Client: The target is a hemerythrin-like domain-containing protein from Planctomycetota: MASEPSPPESLPAIQNEHQELLSLVKSIKRRLASSPWQDPMVPSLLDSLREHLESHFEFEESDDGFDHLVQKAPWVEPRVEALIAEHRKMLSSACELAAEARSSDRTAPRWEQLKASFGALEDELTVHEAKEHDLLQEVYTQDVGDKD
The starting design is a 93-residue minibinder: PSEAEKFLQNFLEYLAELAGSVLSTSELVRMDERLDKIMEKLDEKDAEEMEEVAWKIASRVVEEVGVEDFDSKESLKRFVEKSLEIFEEVLDE

Modelled complex:
Amino acid sequence: MASEPSPPESLPAIQNEHQELLSLVKSIKRRLASSPWQDPMVPSLLDSLREHLESHFEFEESDDGFDHLVQKAPWVEPRVEALIAEHRKMLSSACELAAEARSSDRTAPRWEQLKASFGALEDELTVHEAKEHDLLQEVYTQDVGDKD
Amino acid sequence: PSEAEKFLQNFLEYLAELAGSVLSTSELVRMDERLDKIMEKLDEKDAEEMEEVAWKIASRVVEEVGVEDFDSKESLKRFVEKSLEIFEEVLDE
């Protein structure tokens, strides 16, 4: 019986998920720059992005992710709650993007709006991941023992 | 757009929708890269060439894949893969 908690994900699996996310973002950006004729993939790529983010955030919010972090370092709970709220906002944004892409309105202003909205999500995700990195680094690599 | 162009566009959109439901993330990204090349080659075709390409693709799909039941995720994945292969082979002639 597996009695030891494993790391939340193995290092290769974490690196693979990150590479998949980067590849999706790159593909979506390229397609958003394309003409409508070259756009059969955007709705499916955005759905794949939404599913990827949903799975990733669900893992982070599980016993092996944020719950474990809060058990180890209870003082970070408000920061974890803020990160979870960001998860909800980004998932909502991803759902809206996928729905907008399926509306089939291909006017230039609508396409530019879709591109801008995707860029905003990408920026939010970048800032979000930096916050998570800083939190993990504070808890796991600086082990200061100071528990105010 | 010609009838041939509309047929090919609709077929590619159908394949993309189907792929989104059955392919993994990495498979979908690879399909996107393949489609990029397929669409580039289609953009090189004039109306007469487009009709010839559309006829060849439709004929090969009927012959090699048929109109079989799509009763599993794996059969749908095979349909997507075979259809993409047919596009690539016809366009590489």
Where do they meet?

Consultant: Binder helices 1 and 2 face a helical surface of the target that includes Leu24, Met41 and Leu45, flanked by basic Arg30 and Arg31 and a loop carrying Trp37 and Pro40. All structures and binding effects here are computed, not measured.

Client: What do the binder mutations E17D and M39I do together?

Consultant: Glu17 grazes target Ser44, while Met39 rests on target Trp37 and Pro40. Predicted affinity falls, and the variant has no reliable pose. Branched isoleucine may fit the loop poorly, but either mutation could be responsible.

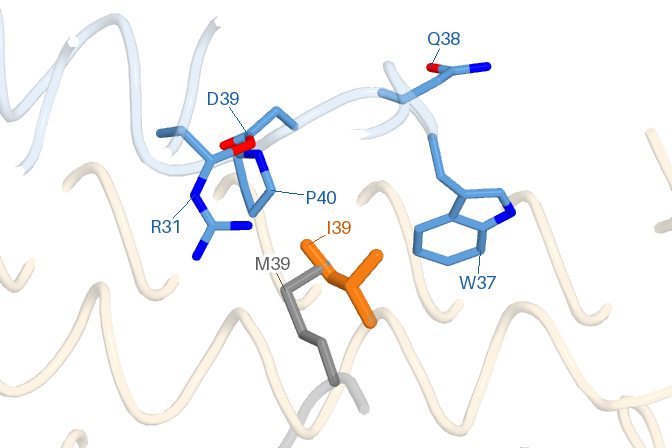
M39I near target Trp37 and Pro40, with the old side chain gray, the new one orange and target residues blue. Throughout, dashed lines are the polar contacts of just the one model drawn; a bond that most other predictions lack is treated as absent in the text.

Client: And L28A?

Consultant: Leu28 nestles against target Met41, Ser44 and Leu45. The mutation is predicted to be harmful, leaving the binding mode uncertain. Alanine is probably too small to fill this hydrophobic patch.

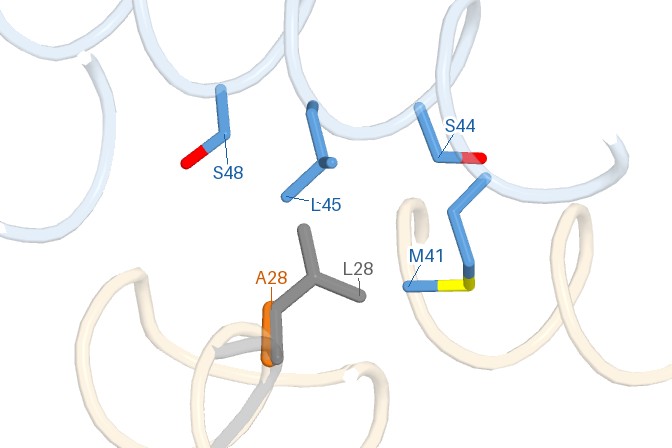
L28A, overlaid on the earlier pose, near target Met41, Ser44 and Leu45.

Client: What about A16M with L28S?

Consultant: Besides Leu28, this replaces Ala16, which touches target Pro40 and Met41 and hydrogen-bonds to Ser44 through its backbone. The pair is expected to reduce affinity, and no clear pose emerges. Serine may forfeit hydrophobic packing, or methionine may crowd the interface.

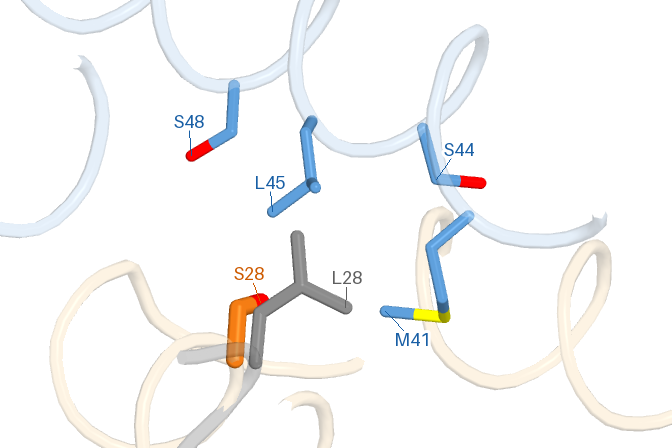
L28S, overlaid on the earlier pose, beside target Met41, Ser44 and Leu45.

Client: How does V29L fare?

Consultant: Val29 lies against target Ser23 and Leu24. Predicted affinity rises, so this variant becomes the parent sequence. Leucine keeps the same partners, and its longer reach probably fits them more snugly.

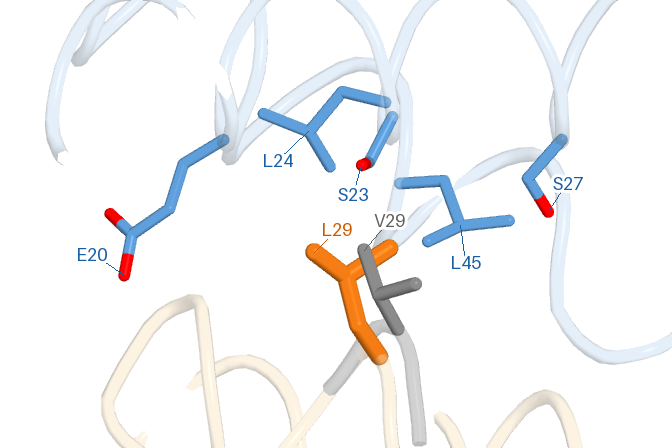
V29L beside target Ser23 and Leu24.

Client: And L28F?

Consultant: This returns to the leucine on target Met41, Ser44 and Leu45. It is predicted to destabilize the complex greatly, with no dependable pose. A rigid ring may be too bulky; given the alanine result, the patch seems to select for size and shape.

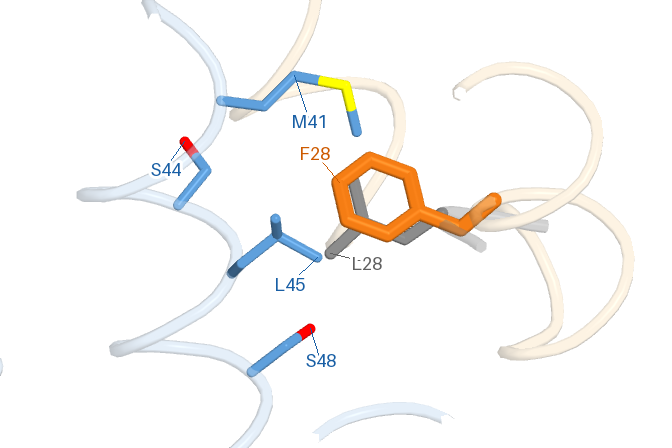
L28F near target Met41, Ser44 and Leu45.

Client: What does E13Y do?

Consultant: Glu13 leans on target Pro40. The mutation is predicted to be harmless but no improvement, so the parent sequence stays. Tyrosine keeps that contact and adds packing and a hydrogen bond with target Arg106, apparently without net benefit.

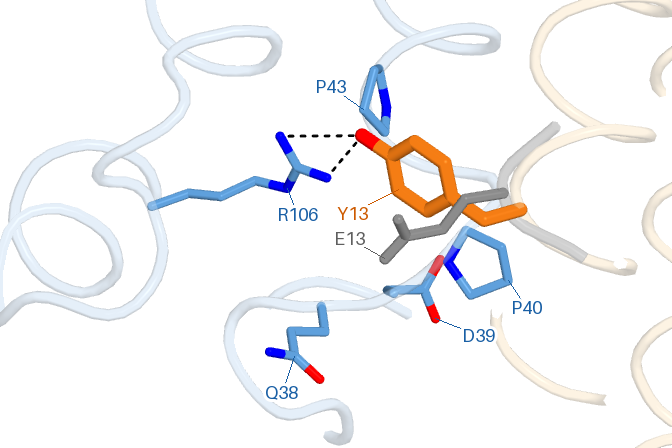
E13Y near target Pro40 and Arg106.

Client: And G20F?

Consultant: Gly20 only brushes target Ser44. This mutation is expected to enhance affinity and joins the parent sequence. The ring lies across target Asp47, Ser48 and Glu51, probably covering surface that glycine leaves empty. Elsewhere, binder Ser26 gains a hydrogen bond to target Glu20 and binder Asp32 reaches target Met41, while binder Ala16 and Leu28 each lose a contact.

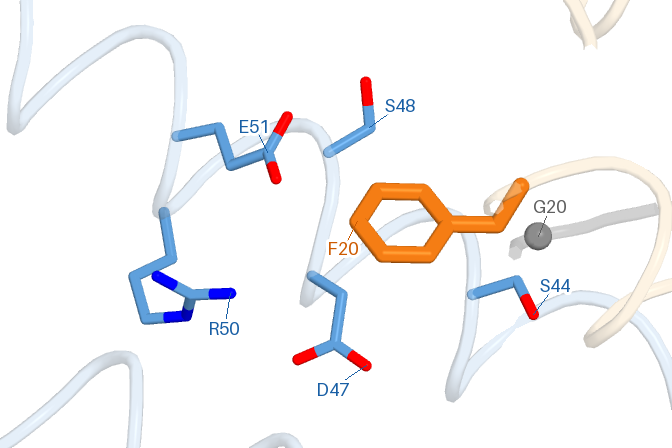
G20F beside target Asp47, Ser48 and Glu51.

Client: What about D36K with M39D?

Consultant: Asp36 forms salt bridges with target Arg30 and Arg31, and Met39 touches target Pro40. Predicted affinity falls sharply, and the binder cannot be placed reliably. Lysine would face two positive charges, while aspartate would put a charge in place of a hydrophobic contact. Either could explain it.

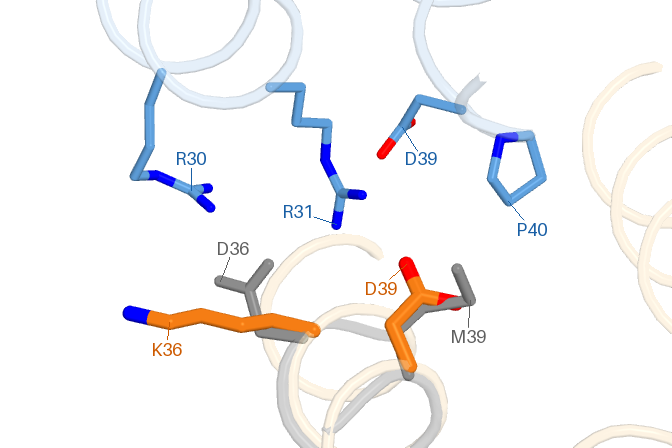
D36K and M39D, overlaid on the earlier pose, near target Arg30, Arg31, Asp39 and Pro40.

Client: And E5S?

Consultant: Glu5 has no consistent contact with the target. Predicted affinity is essentially unchanged, and the mutation is not kept. Serine finds no lasting partner either, which probably explains the indifference.

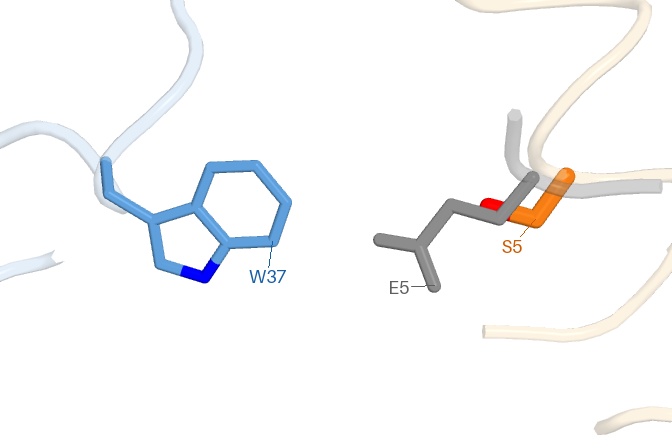
E5S with target Trp37.

Client: What does E17D do alone?

Consultant: Glu17 now skims target Ser44 and Arg102. The mutation is predicted to be helpful and enters the parent sequence. Aspartate hydrogen-bonds to Ser44 and forms a salt bridge with Arg102, so the shorter acid seems better positioned. That casts suspicion on M39I in the earlier pair, although the parent sequence has since changed.

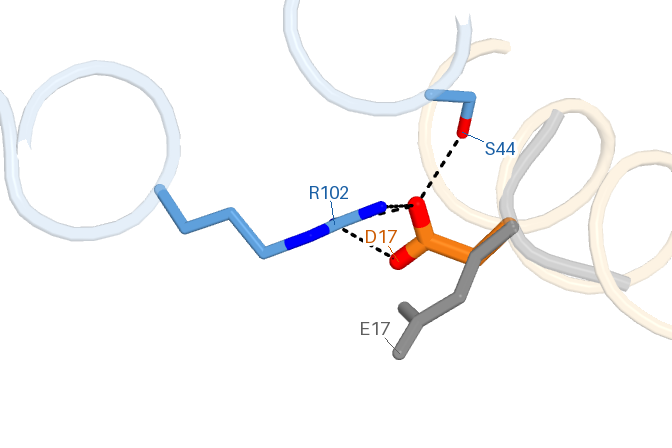
E17D near target Ser44 and Arg102.

Client: And D32R?

Consultant: Asp32 hydrogen-bonds to target Ser27, forms salt bridges with Arg30 and Arg31, and touches Met41. The mutation is predicted to be very harmful, with no trustworthy pose. A long, positive side chain would probably be both crowded and repelled beside those arginines.

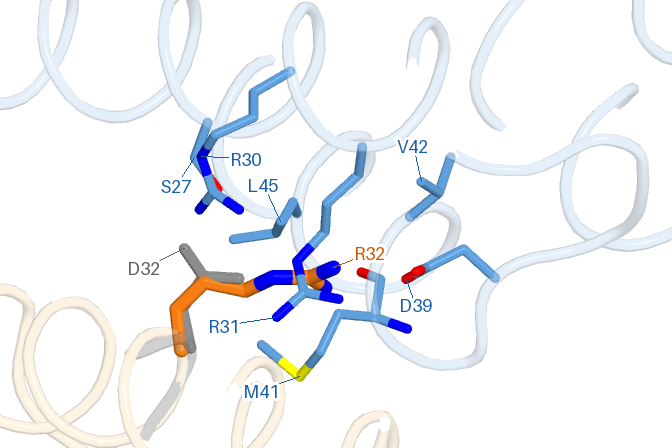
D32R, overlaid on the earlier pose, near target Ser27, Arg30, Arg31 and Met41.

Client: How about A16G?

Consultant: Ala16 touches target Met41, and its backbone bonds to target Ser44. Predicted affinity falls. Glycine keeps the hydrogen bond, but both it and binder Asp32 lose contact with Met41. That lost packing, or glycine's weaker helix preference, may be the cost.

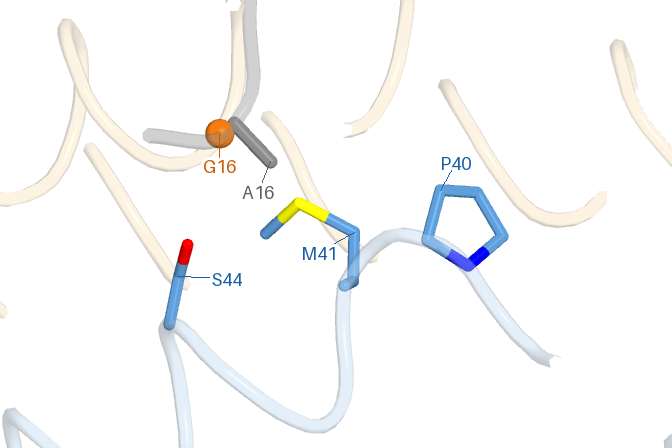
A16G beside target Pro40, Met41 and Ser44.

Client: And L12D with E13D?

Consultant: Both residues rest on target Pro40, and Glu13 also hydrogen-bonds to target Gln38. The pair is expected to reduce affinity greatly, and the pose is unresolved. Two short acids probably cover the proline poorly, though their effects cannot be separated.

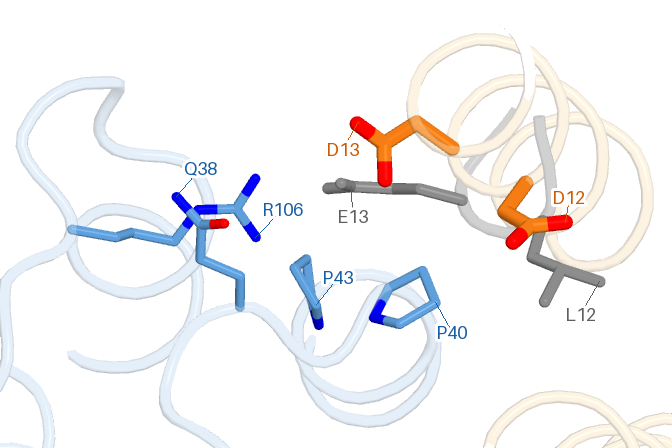
L12D and E13D near target Gln38 and Pro40.

Client: What does L29I do?

Consultant: Leu29 sits on target Ser23 and Leu24. Isoleucine is predicted to destabilize the complex severely and gives no convincing pose. Like valine, it branches next to the backbone, which may suit this spot less well, though that does not explain so large a loss.

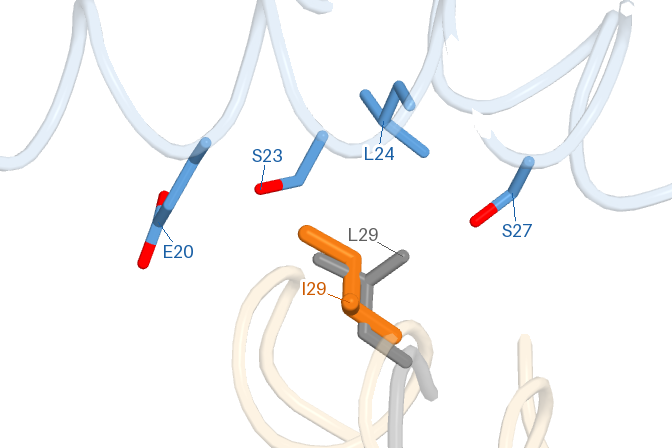
L29I beside target Ser23 and Leu24.

Client: And T25L?

Consultant: Thr25 contacts target Glu20 and Leu24 and hydrogen-bonds to His52. The mutation is predicted to be neutral, so threonine stays. Leucine touches all three, perhaps making up in packing for the lost hydrogen bond.

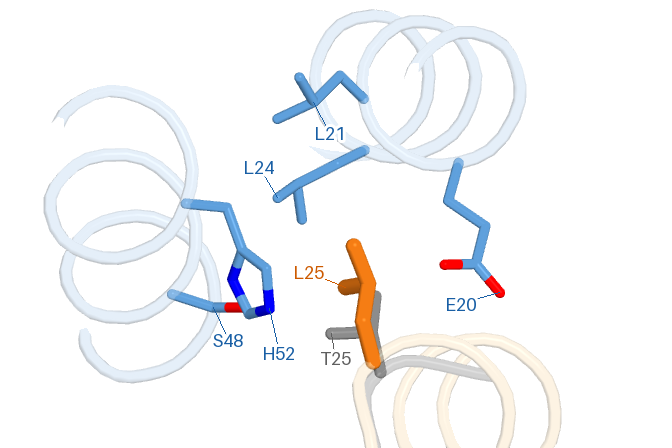
T25L near target Glu20, Leu24 and His52.

Client: What about D36E?

Consultant: Asp36 bridges target Arg30 and Arg31. Lengthening it is expected to reduce affinity. Glutamate pairs only with Arg30, and new packing elsewhere, on target Arg31, Pro36 and Trp37, apparently does not compensate. Geometry seems to matter as well as charge.

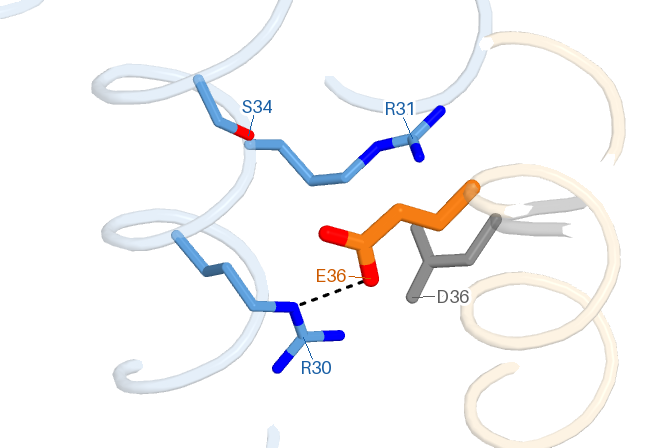
D36E beside target Arg30 and Arg31.

Client: And A16G with D32S?

Consultant: Ala16 contacts target Met41 and Ser44, while Asp32 engages target Ser27, Arg30, Arg31 and Met41. Together the mutations are predicted to stabilize the complex, and both are kept. Gly16 makes only glancing contact. Ser32 gives up the salt bridges but hydrogen-bonds to Arg31 and touches Met41. Binder Glu5 and Glu13 gain packing on target Trp37 and Pro43, respectively, although binder Asp17 moves near the like charge of target Asp47. Since A16G alone is predicted to be harmful, serine probably drives the gain, perhaps by letting the helices settle differently. Whether it needs the glycine is unknown.

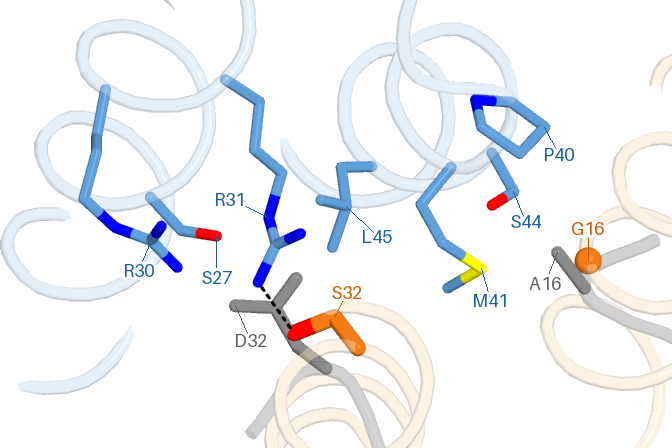
A16G and D32S near target Arg30, Arg31, Met41 and Ser44.

Client: Which design comes out best?

Consultant: The one carrying A16G, D17 from E17D, G20F, V29L and D32S. Its interface is confidently modelled, and its predicted affinity is far above that of the start: PSEAEKFLQNFLEYLGDLAFSVLSTSELLRMSERLDKIMEKLDEKDAEEMEEVAWKIASRVVEEVGVEDFDSKESLKRFVEKSLEIFEEVLDE

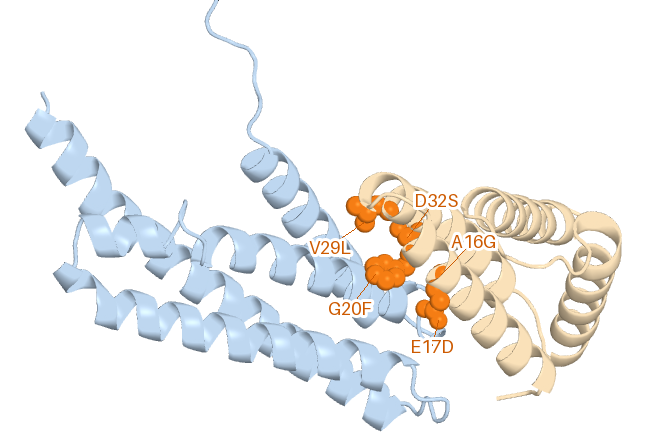
The final complex, with the target pale blue, the binder pale orange and side chains that differ from the start as orange spheres.

Client: So what does this target want from a binder?

Consultant: The predictions favor well-fitted hydrophobic side chains: binder Leu28 on target Met41 and Leu45, Leu29 on target Ser23 and Leu24, and Phe20 across target Asp47, Ser48 and Glu51. Binder Leu12 and Met39 cover target Pro40, though they are changed only in paired mutations.

Among polar contacts, they favor short side chains: binder Asp17 by target Arg102, Asp36 by target Arg30 and Arg31, and Ser32, alongside Gly16, by target Arg31. Binder positions 5, 13 and 25 tolerate some variation.

They disfavor alanine or phenylalanine at binder position 28, isoleucine at 29, glutamate at 36, glycine at 16 without Ser32, positive charge facing the target's arginine pair, and probably short acids against its Pro40.